# Designing a nanobody against a DUF5318 domain-containing protein

The target is a DUF5318 domain-containing protein: MSGDFSRSGNTSELASIDYLLAKKSLLREYKAGQIAKHELCDAHPDLIRAAKSIGMPSGELCEVCGSGDIVHVSYAFGPKLPSHGRCISGSDELARLRATVSQFTCYVVEVCPECHWNHLVRQF

The starting nanobody, numbered sequentially like the target: QVQLVESGGGLVQTGGSLRLSCAASGRTILQLIMGWFRQAPGKEREFVSSIFPDGTITFYANSVKGRFTISRDNAKNTVYLQMNSLKAEDTAVYYCAARAIYSTSVDDESYYSYWGQGTQVTVSS

Here is the predicted structure of the unmutated complex.
Amino acid sequence: MSGDFSRSGNTSELASIDYLLAKKSLLREYKAGQIAKHELCDAHPDLIRAAKSIGMPSGELCEVCGSGDIVHVSYAFGPKLPSHGRCISGSDELARLRATVSQFTCYVVEVCPECHWNHLVRQF
Amino acid sequence: QVQLVESGGGLVQTGGSLRLSCAASGRTILQLIMGWFRQAPGKEREFVSSIFPDGTITFYANSVKGRFTISRDNAKNTVYLQMNSLKAEDTAVYYCAARAIYSTSVDDESYYSYWGQGTQVTVSS
């Protein structure tokens, strides 16, 4: 553990956060009929466009609609970035961001382009 | 559906402090960006502050920066707005709001899907 360089920011925290348990809990409520499909499938049109144009295949089918191929879209936010953030289109863009911005967090969102299910997967 | 209920509003003197709370129910706010907006009588609703899921990324309107602090307690499913050095122009109904994460302006109310009913803050001189 190398905490002597610790600062606010994603690289100094040494941990990513996984949202799998939150996702499982939400899907359990849906399958039990406690949440309607339209409450889960509420991806904003901008997120859907990003998913269709630069979404990275996950290899998983959507658990809500059963037919859509889940993709991942990544967004960077930080205190020195614009409030609209940065949509990350690949490792080259992430590397450039790391070289020019000292503090940011990358949020990975899963999206079903078919039914518009969306959920945070992880952050780092 | 996320239900959001604000509390902690009231009457306070210029230079005073208030702490607003926003209790969420129905769904956890764990994965959501949470925000505060305010609307003074006869004016457009305006962005105040937002906070990202783990609490480490925050944004503030220039008019409140340095005076207001947003925070969240995910275990209590609650968001807070600590308001210090209050001014007459801070008088407004304050709304808690929530949205998902994607690359759009955090200060644009049209991207927030869930809204509370609001709590009145009145700053008297």

All structures and effects on binding described here are computed predictions, not measurements.

## Step 1

What happens when the binder's CDR1 changes from R to Y at position 27?

The variant is about level by the score, so the starting sequence remains the working design. Both side chains rest against target L26, suggesting that an aromatic ring and arginine's hydrocarbon stem serve that contact similarly.

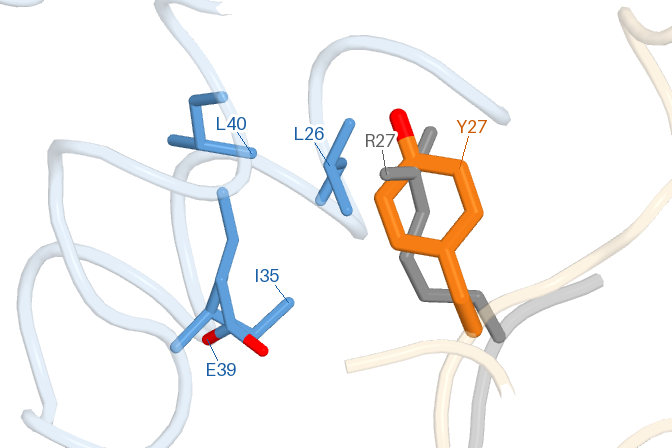
R to Y at position 27, with the old side chain gray, the new one orange, and target L26, I35, E39 and L40 blue. Dashes in these pictures mark polar contacts in a single prediction; the text goes by what most predictions agree on, which may be fewer bonds.

## Step 2

How does F to Y at position 52, in CDR2, fare?

It brings a predicted loss and is dropped. Either ring lies against target F77 and Y107. Elsewhere, binder D54 gains a hydrogen bond to target Y107 but leaves I17, while binder Q1 and Y102 lose contact with target E39 and Y75, respectively. The added hydroxyl may fit this aromatic patch poorly.

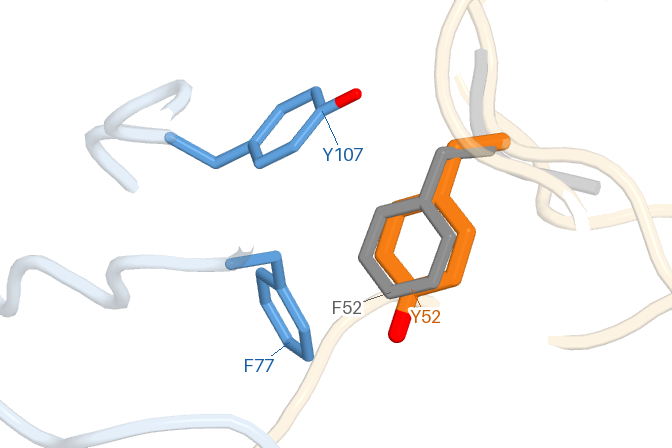
F to Y at position 52, beside target F77 and Y107.

## Step 3

What comes of V to T at position 106, in CDR3?

The prediction hardly moves, and valine stays. These similarly shaped residues only graze target S83, which may explain why added polarity matters little.

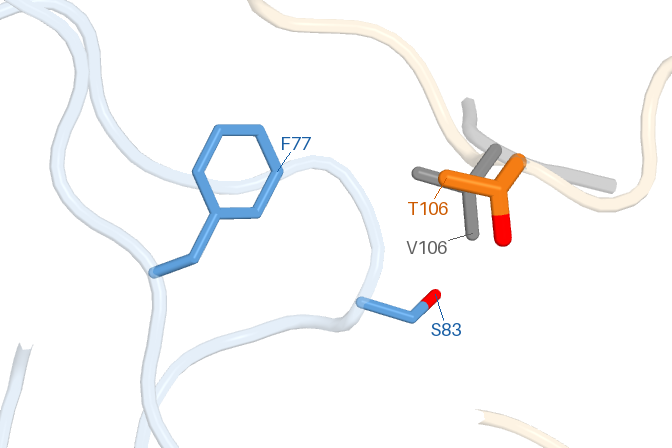
V to T at position 106, with target F77 and S83.

## Step 4

What does T to E at position 104 do in CDR3?

It is superior by the score and enters the working design. Like threonine, glutamate touches target D46 and forms a backbone hydrogen bond with target H84. Placing two negative charges together would normally be unfavorable. However, binder Y102 gains a hydrogen bond to target H44 and contact with D46, so the benefit may come from how the surrounding loop settles.

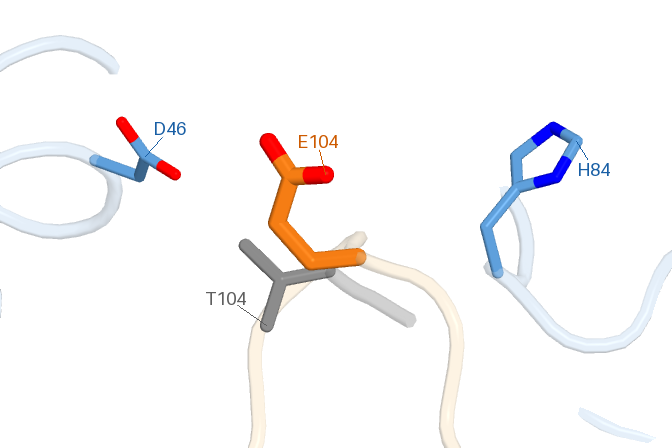
T to E at position 104, with target D46 and H84.

## Step 5

What follows from pairing F to M at position 52 with A to K at position 100?

The pair yields a predicted gain, and both are kept. In CDR2, methionine preserves the contacts with target F77 and Y107. In CDR3, where alanine had no lasting contact, lysine forms a salt bridge with target D42 and a hydrogen bond to N118, while binder R27 gives up its own bridge to D42. Lysine's new bonds are a plausible cause, but neither change is tested alone.

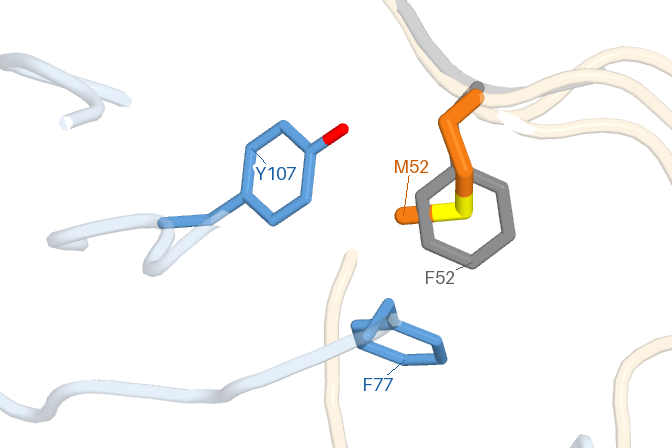
F to M at position 52, beside target F77 and Y107.

## Step 6

How does CDR3 take Y to K at position 102 together with D to S at position 107?

The predicted loss is large, and neither is retained. Tyrosine lay against target H44 and Y75, whereas lysine keeps only H44. Neighboring binder S103 also loses its hydrogen bond to the target H84 backbone, and the new serine lacks aspartate's faint contact with target S83. Lost aromatic packing seems a likely cause, though the two effects cannot be separated.

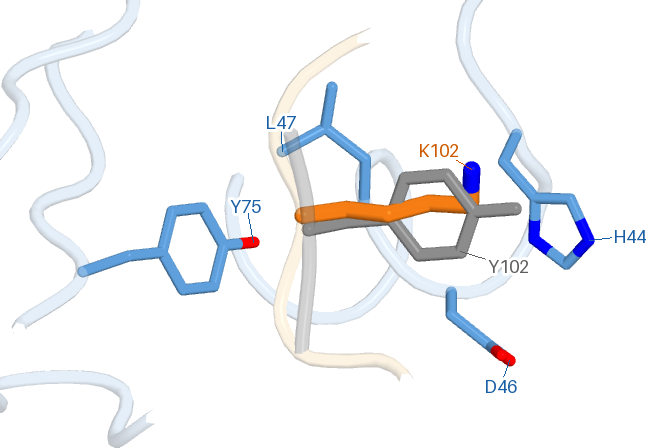
Y to K at position 102, among target H44, D46, L47 and Y75.

## Step 7

What about I to F at position 57, in CDR2, with Y to F at position 114, in CDR3?

This combination is inferior by the score and is set aside. Binder F57 keeps isoleucine's contacts with target F77, G78 and T105 and spreads onto P79, Q103 and F104. Binder F114, lacking the hydroxyl, loses a marginal contact with target D42. Either change could be responsible, and covering more surface does not guarantee a gain.

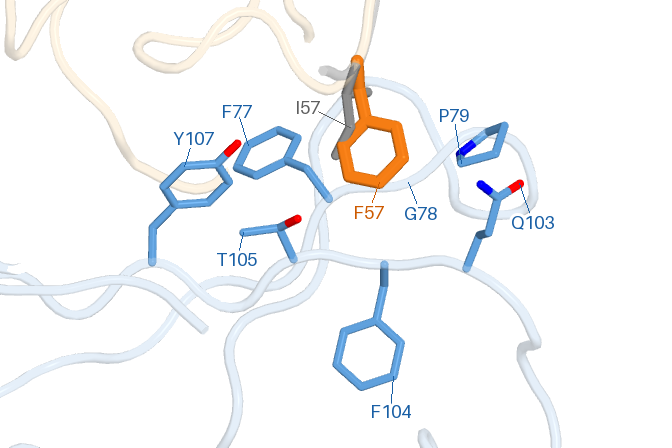
I to F at position 57, with target F77, G78, P79, Q103, F104 and T105.

## Step 8

Where do K to T at position 100 and S to R at position 103 lead?

These CDR3 changes lead to a predicted loss, leaving the working design as it is. Threonine scarcely reaches target D42 and N118, to which lysine bonded. Arginine keeps serine's contact with target Y75 and adds packing against H84 and G85, while its hydrogen bond shifts from the H84 backbone to that of G85. The loss may reflect lysine's missing bonds, arginine's bulk or both.

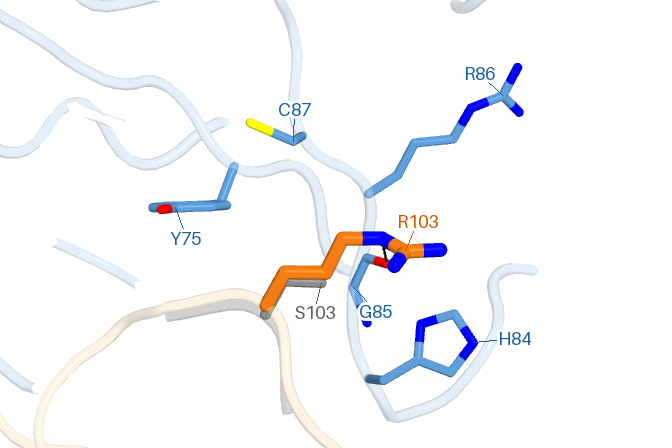
S to R at position 103, with target Y75, H84, G85, R86 and C87.

## Step 9

What results from M to F at position 52 alongside K to S at position 100?

The variant is inferior by the score, so methionine and lysine stay. Phenylalanine meets target F77 and Y107 as methionine does, but serine loses the salt bridge to target D42 and only brushes N118. Binder V106 also lets go of target S83. As in step 8, shortening residue 100 accompanies a loss, which suggests that its reach and charge matter.

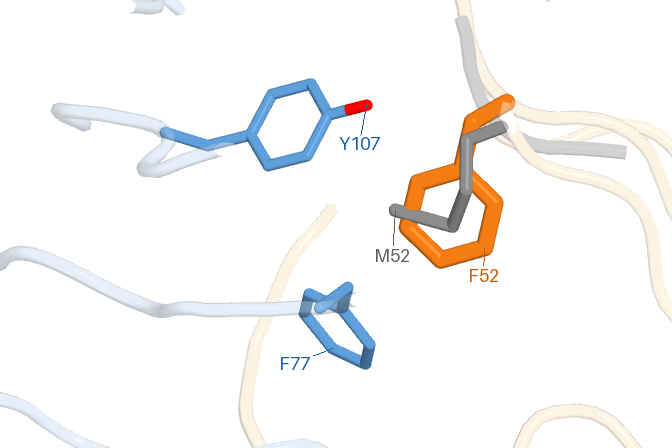
M to F at position 52, beside target F77 and Y107.

## Step 10

How does the design respond to D to E at position 107, in CDR3?

There is a predicted gain, and the change is carried forward. Aspartate only skimmed target S83, while glutamate settles against it. Since the charge is the same, the extra methylene probably supplies useful reach.

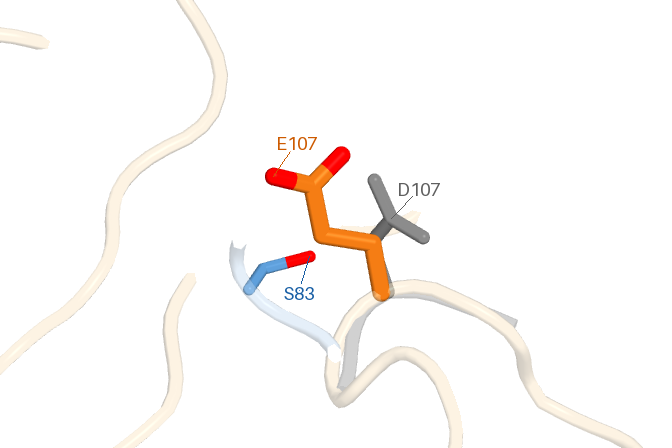
D to E at position 107, beside target S83.

## Step 11

What if K to R at position 100 is combined with E to D at position 107?

The result is far inferior by the score and is discarded. Arginine retains the salt bridge with target D42 but bonds to the backbone of N118 instead of its side chain. Aspartate draws back from target S83, and binder S105 loses its hydrogen bond there. Undoing step 10 probably accounts for part of the loss.

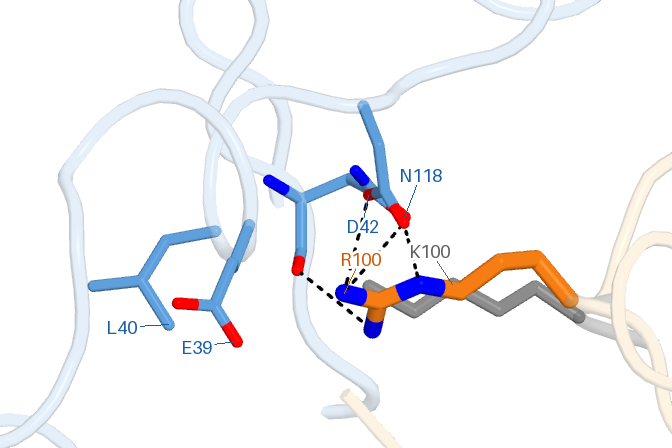
K to R at position 100, with target E39, L40, D42 and N118.

## Step 12

What is the effect of L to F at position 30, in CDR1?

A large predicted loss follows, so leucine remains. Leucine sits against target D18 and Y19, while phenylalanine keeps Y19 and trades D18 for A22 and H119. Binder R27 and P53 lose contact with target I35 and L120, respectively, suggesting that the larger ring displaces its neighbors.

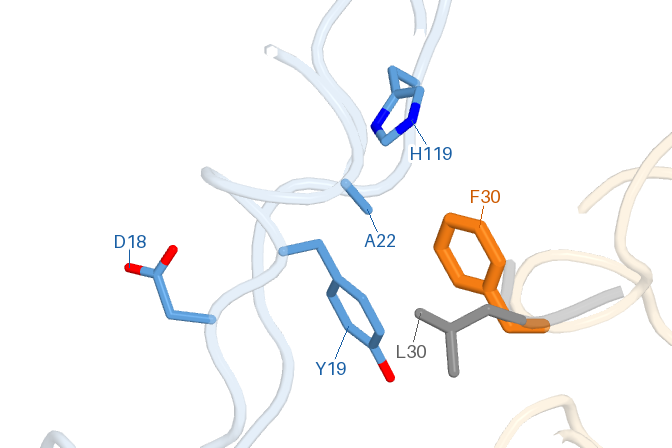
L to F at position 30, among target D18, Y19, A22 and H119.

## Step 13

How does S to Q at position 105, in CDR3, turn out?

It is inferior by the score and is not adopted. Serine's hydrogen bond to target S83 gives way to packing against H84. Binder V106 loses its backbone bond to S83 too, although binder E107 gains a hydrogen bond there. A small side chain may let the two backbones lie closer together.

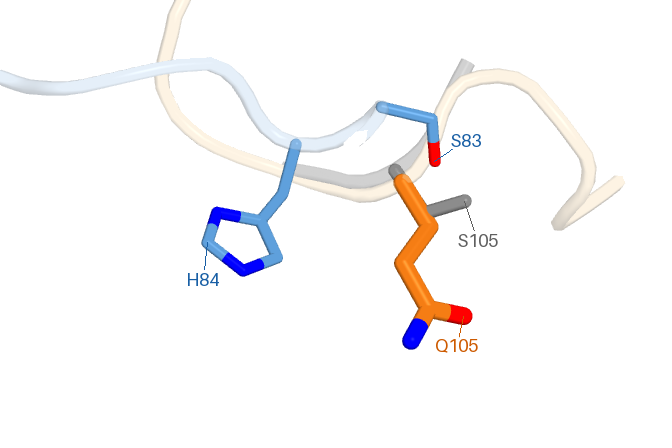
S to Q at position 105, with target S83 and H84.

## Step 14

What does E to I at position 104 bring?

It brings a large predicted loss, and glutamate stays. The backbone hydrogen bond with target H84 survives, but contact with D46 disappears, and binder I101 exchanges target V109 for F77. Although isoleucine removes the pairing of like charges, a branched, nonpolar side chain seems ill suited to this polar spot.

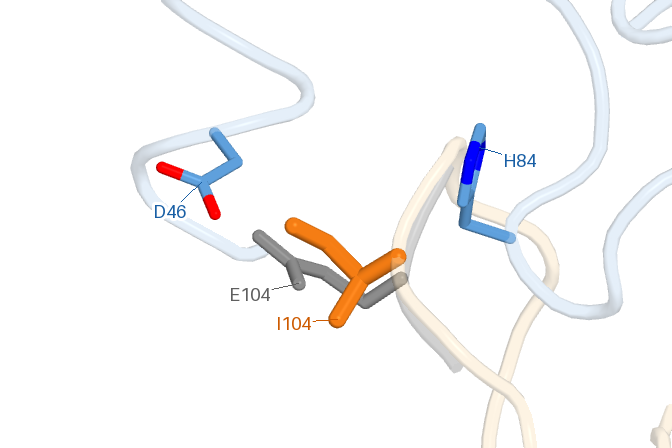
E to I at position 104, with target D46 and H84.

## Step 15

And what of E to R at position 104?

The two are roughly tied by the score, so the working design keeps glutamate. Arginine preserves the backbone bond with target H84 and forms a salt bridge with D46, but approaches the positive target R49. With threonine and isoleucine both inferior to glutamate, length and polarity appear to matter more here than the sign of the charge.

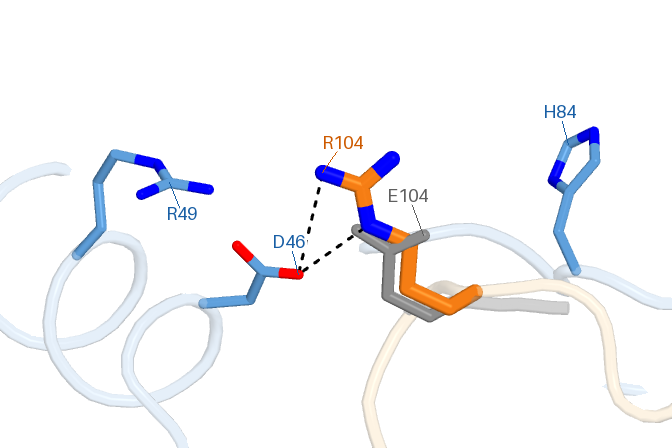
E to R at position 104, with target D46, R49 and H84.

## Step 16

How does K to R at position 100 fare on its own?

It gives a predicted loss, and lysine is retained. Arginine keeps the salt bridge to target D42 and the hydrogen bond to N118, even adding packing and a bond to the N118 backbone. These contacts do not explain the result. The bulkier group may unsettle other parts of the interface, since binder L30 and D54 lose packing against target D18 and Y107, respectively.

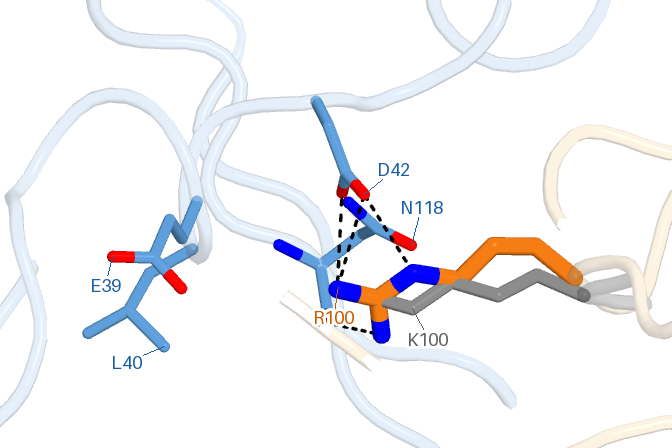
K to R at position 100, near target E39, L40, D42 and N118.

## Step 17

What happens with Q to E at position 31, in CDR1, plus I to V at position 57, in CDR2?

The pair is inferior by the score, and neither is kept. Glutamate still touches target H119 and L120 and bonds to the L120 backbone, but loses glutamine's hydrogen bond to H119. Valine, like isoleucine, meets target F77 and G78. The missing bond may be the cause, though a cost from the smaller valine cannot be excluded.

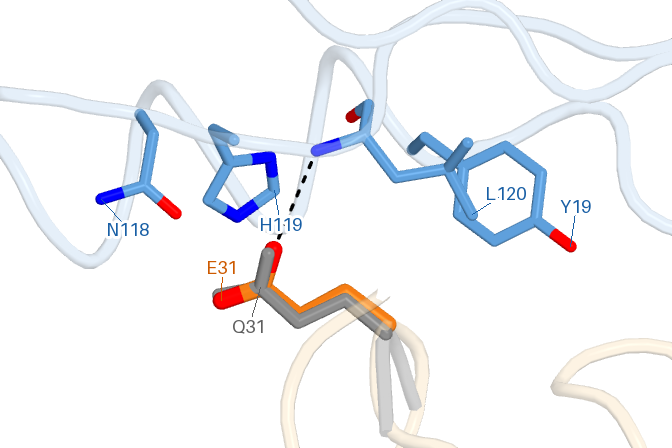
Q to E at position 31, with target Y19, N118, H119 and L120.

## Which design comes out ahead?

The last working design is far superior to the start by the score. It carries F to M at position 52, A to K at position 100, T to E at position 104 and D to E at position 107.

Its sequence is: QVQLVESGGGLVQTGGSLRLSCAASGRTILQLIMGWFRQAPGKEREFVSSIMPDGTITFYANSVKGRFTISRDNAKNTVYLQMNSLKAEDTAVYYCAARKIYSESVEDESYYSYWGQGTQVTVSS

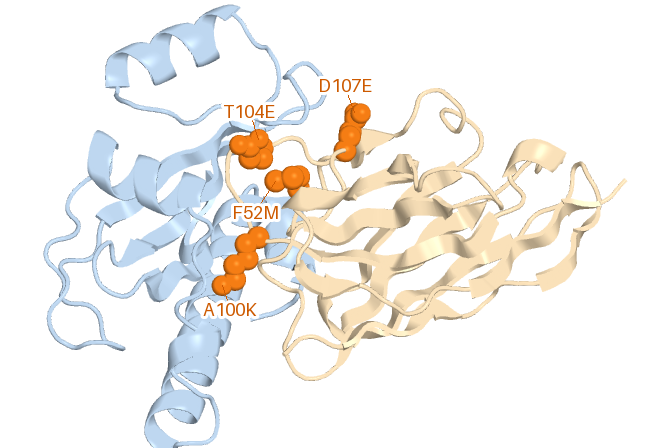
The final complex, with the target pale blue, the binder pale orange, and side chains that differ from the start as orange spheres.

## What does this target want from a binder?

The predictions favor hydrophobic and aromatic packing, with binder M52 and I57 against target F77, binder I101 against target Y75, Y107, V109 and L120, and binder Y102 against target H44, L47 and Y75. In CDR1, they favor leucine at position 30 beside target Y19, with binder Q31 bonding to target H119 and L120.

Along CDR3, they favor lysine at position 100 for target D42 and N118, and a long, charged side chain at position 104 beside target D46. Binder residues 103 to 107 follow target S83 and H84, largely through hydrogen bonds involving the backbone, with a small serine preferred at position 105 and glutamate's reach at position 107.

The predictions disfavor the bulkier replacements tried at binder positions 30, 52, 100 and 105, and nonpolar isoleucine at position 104. Paired changes also caution, less conclusively, against shortening binder K100, removing the ring of Y102, or replacing Q31 or I57.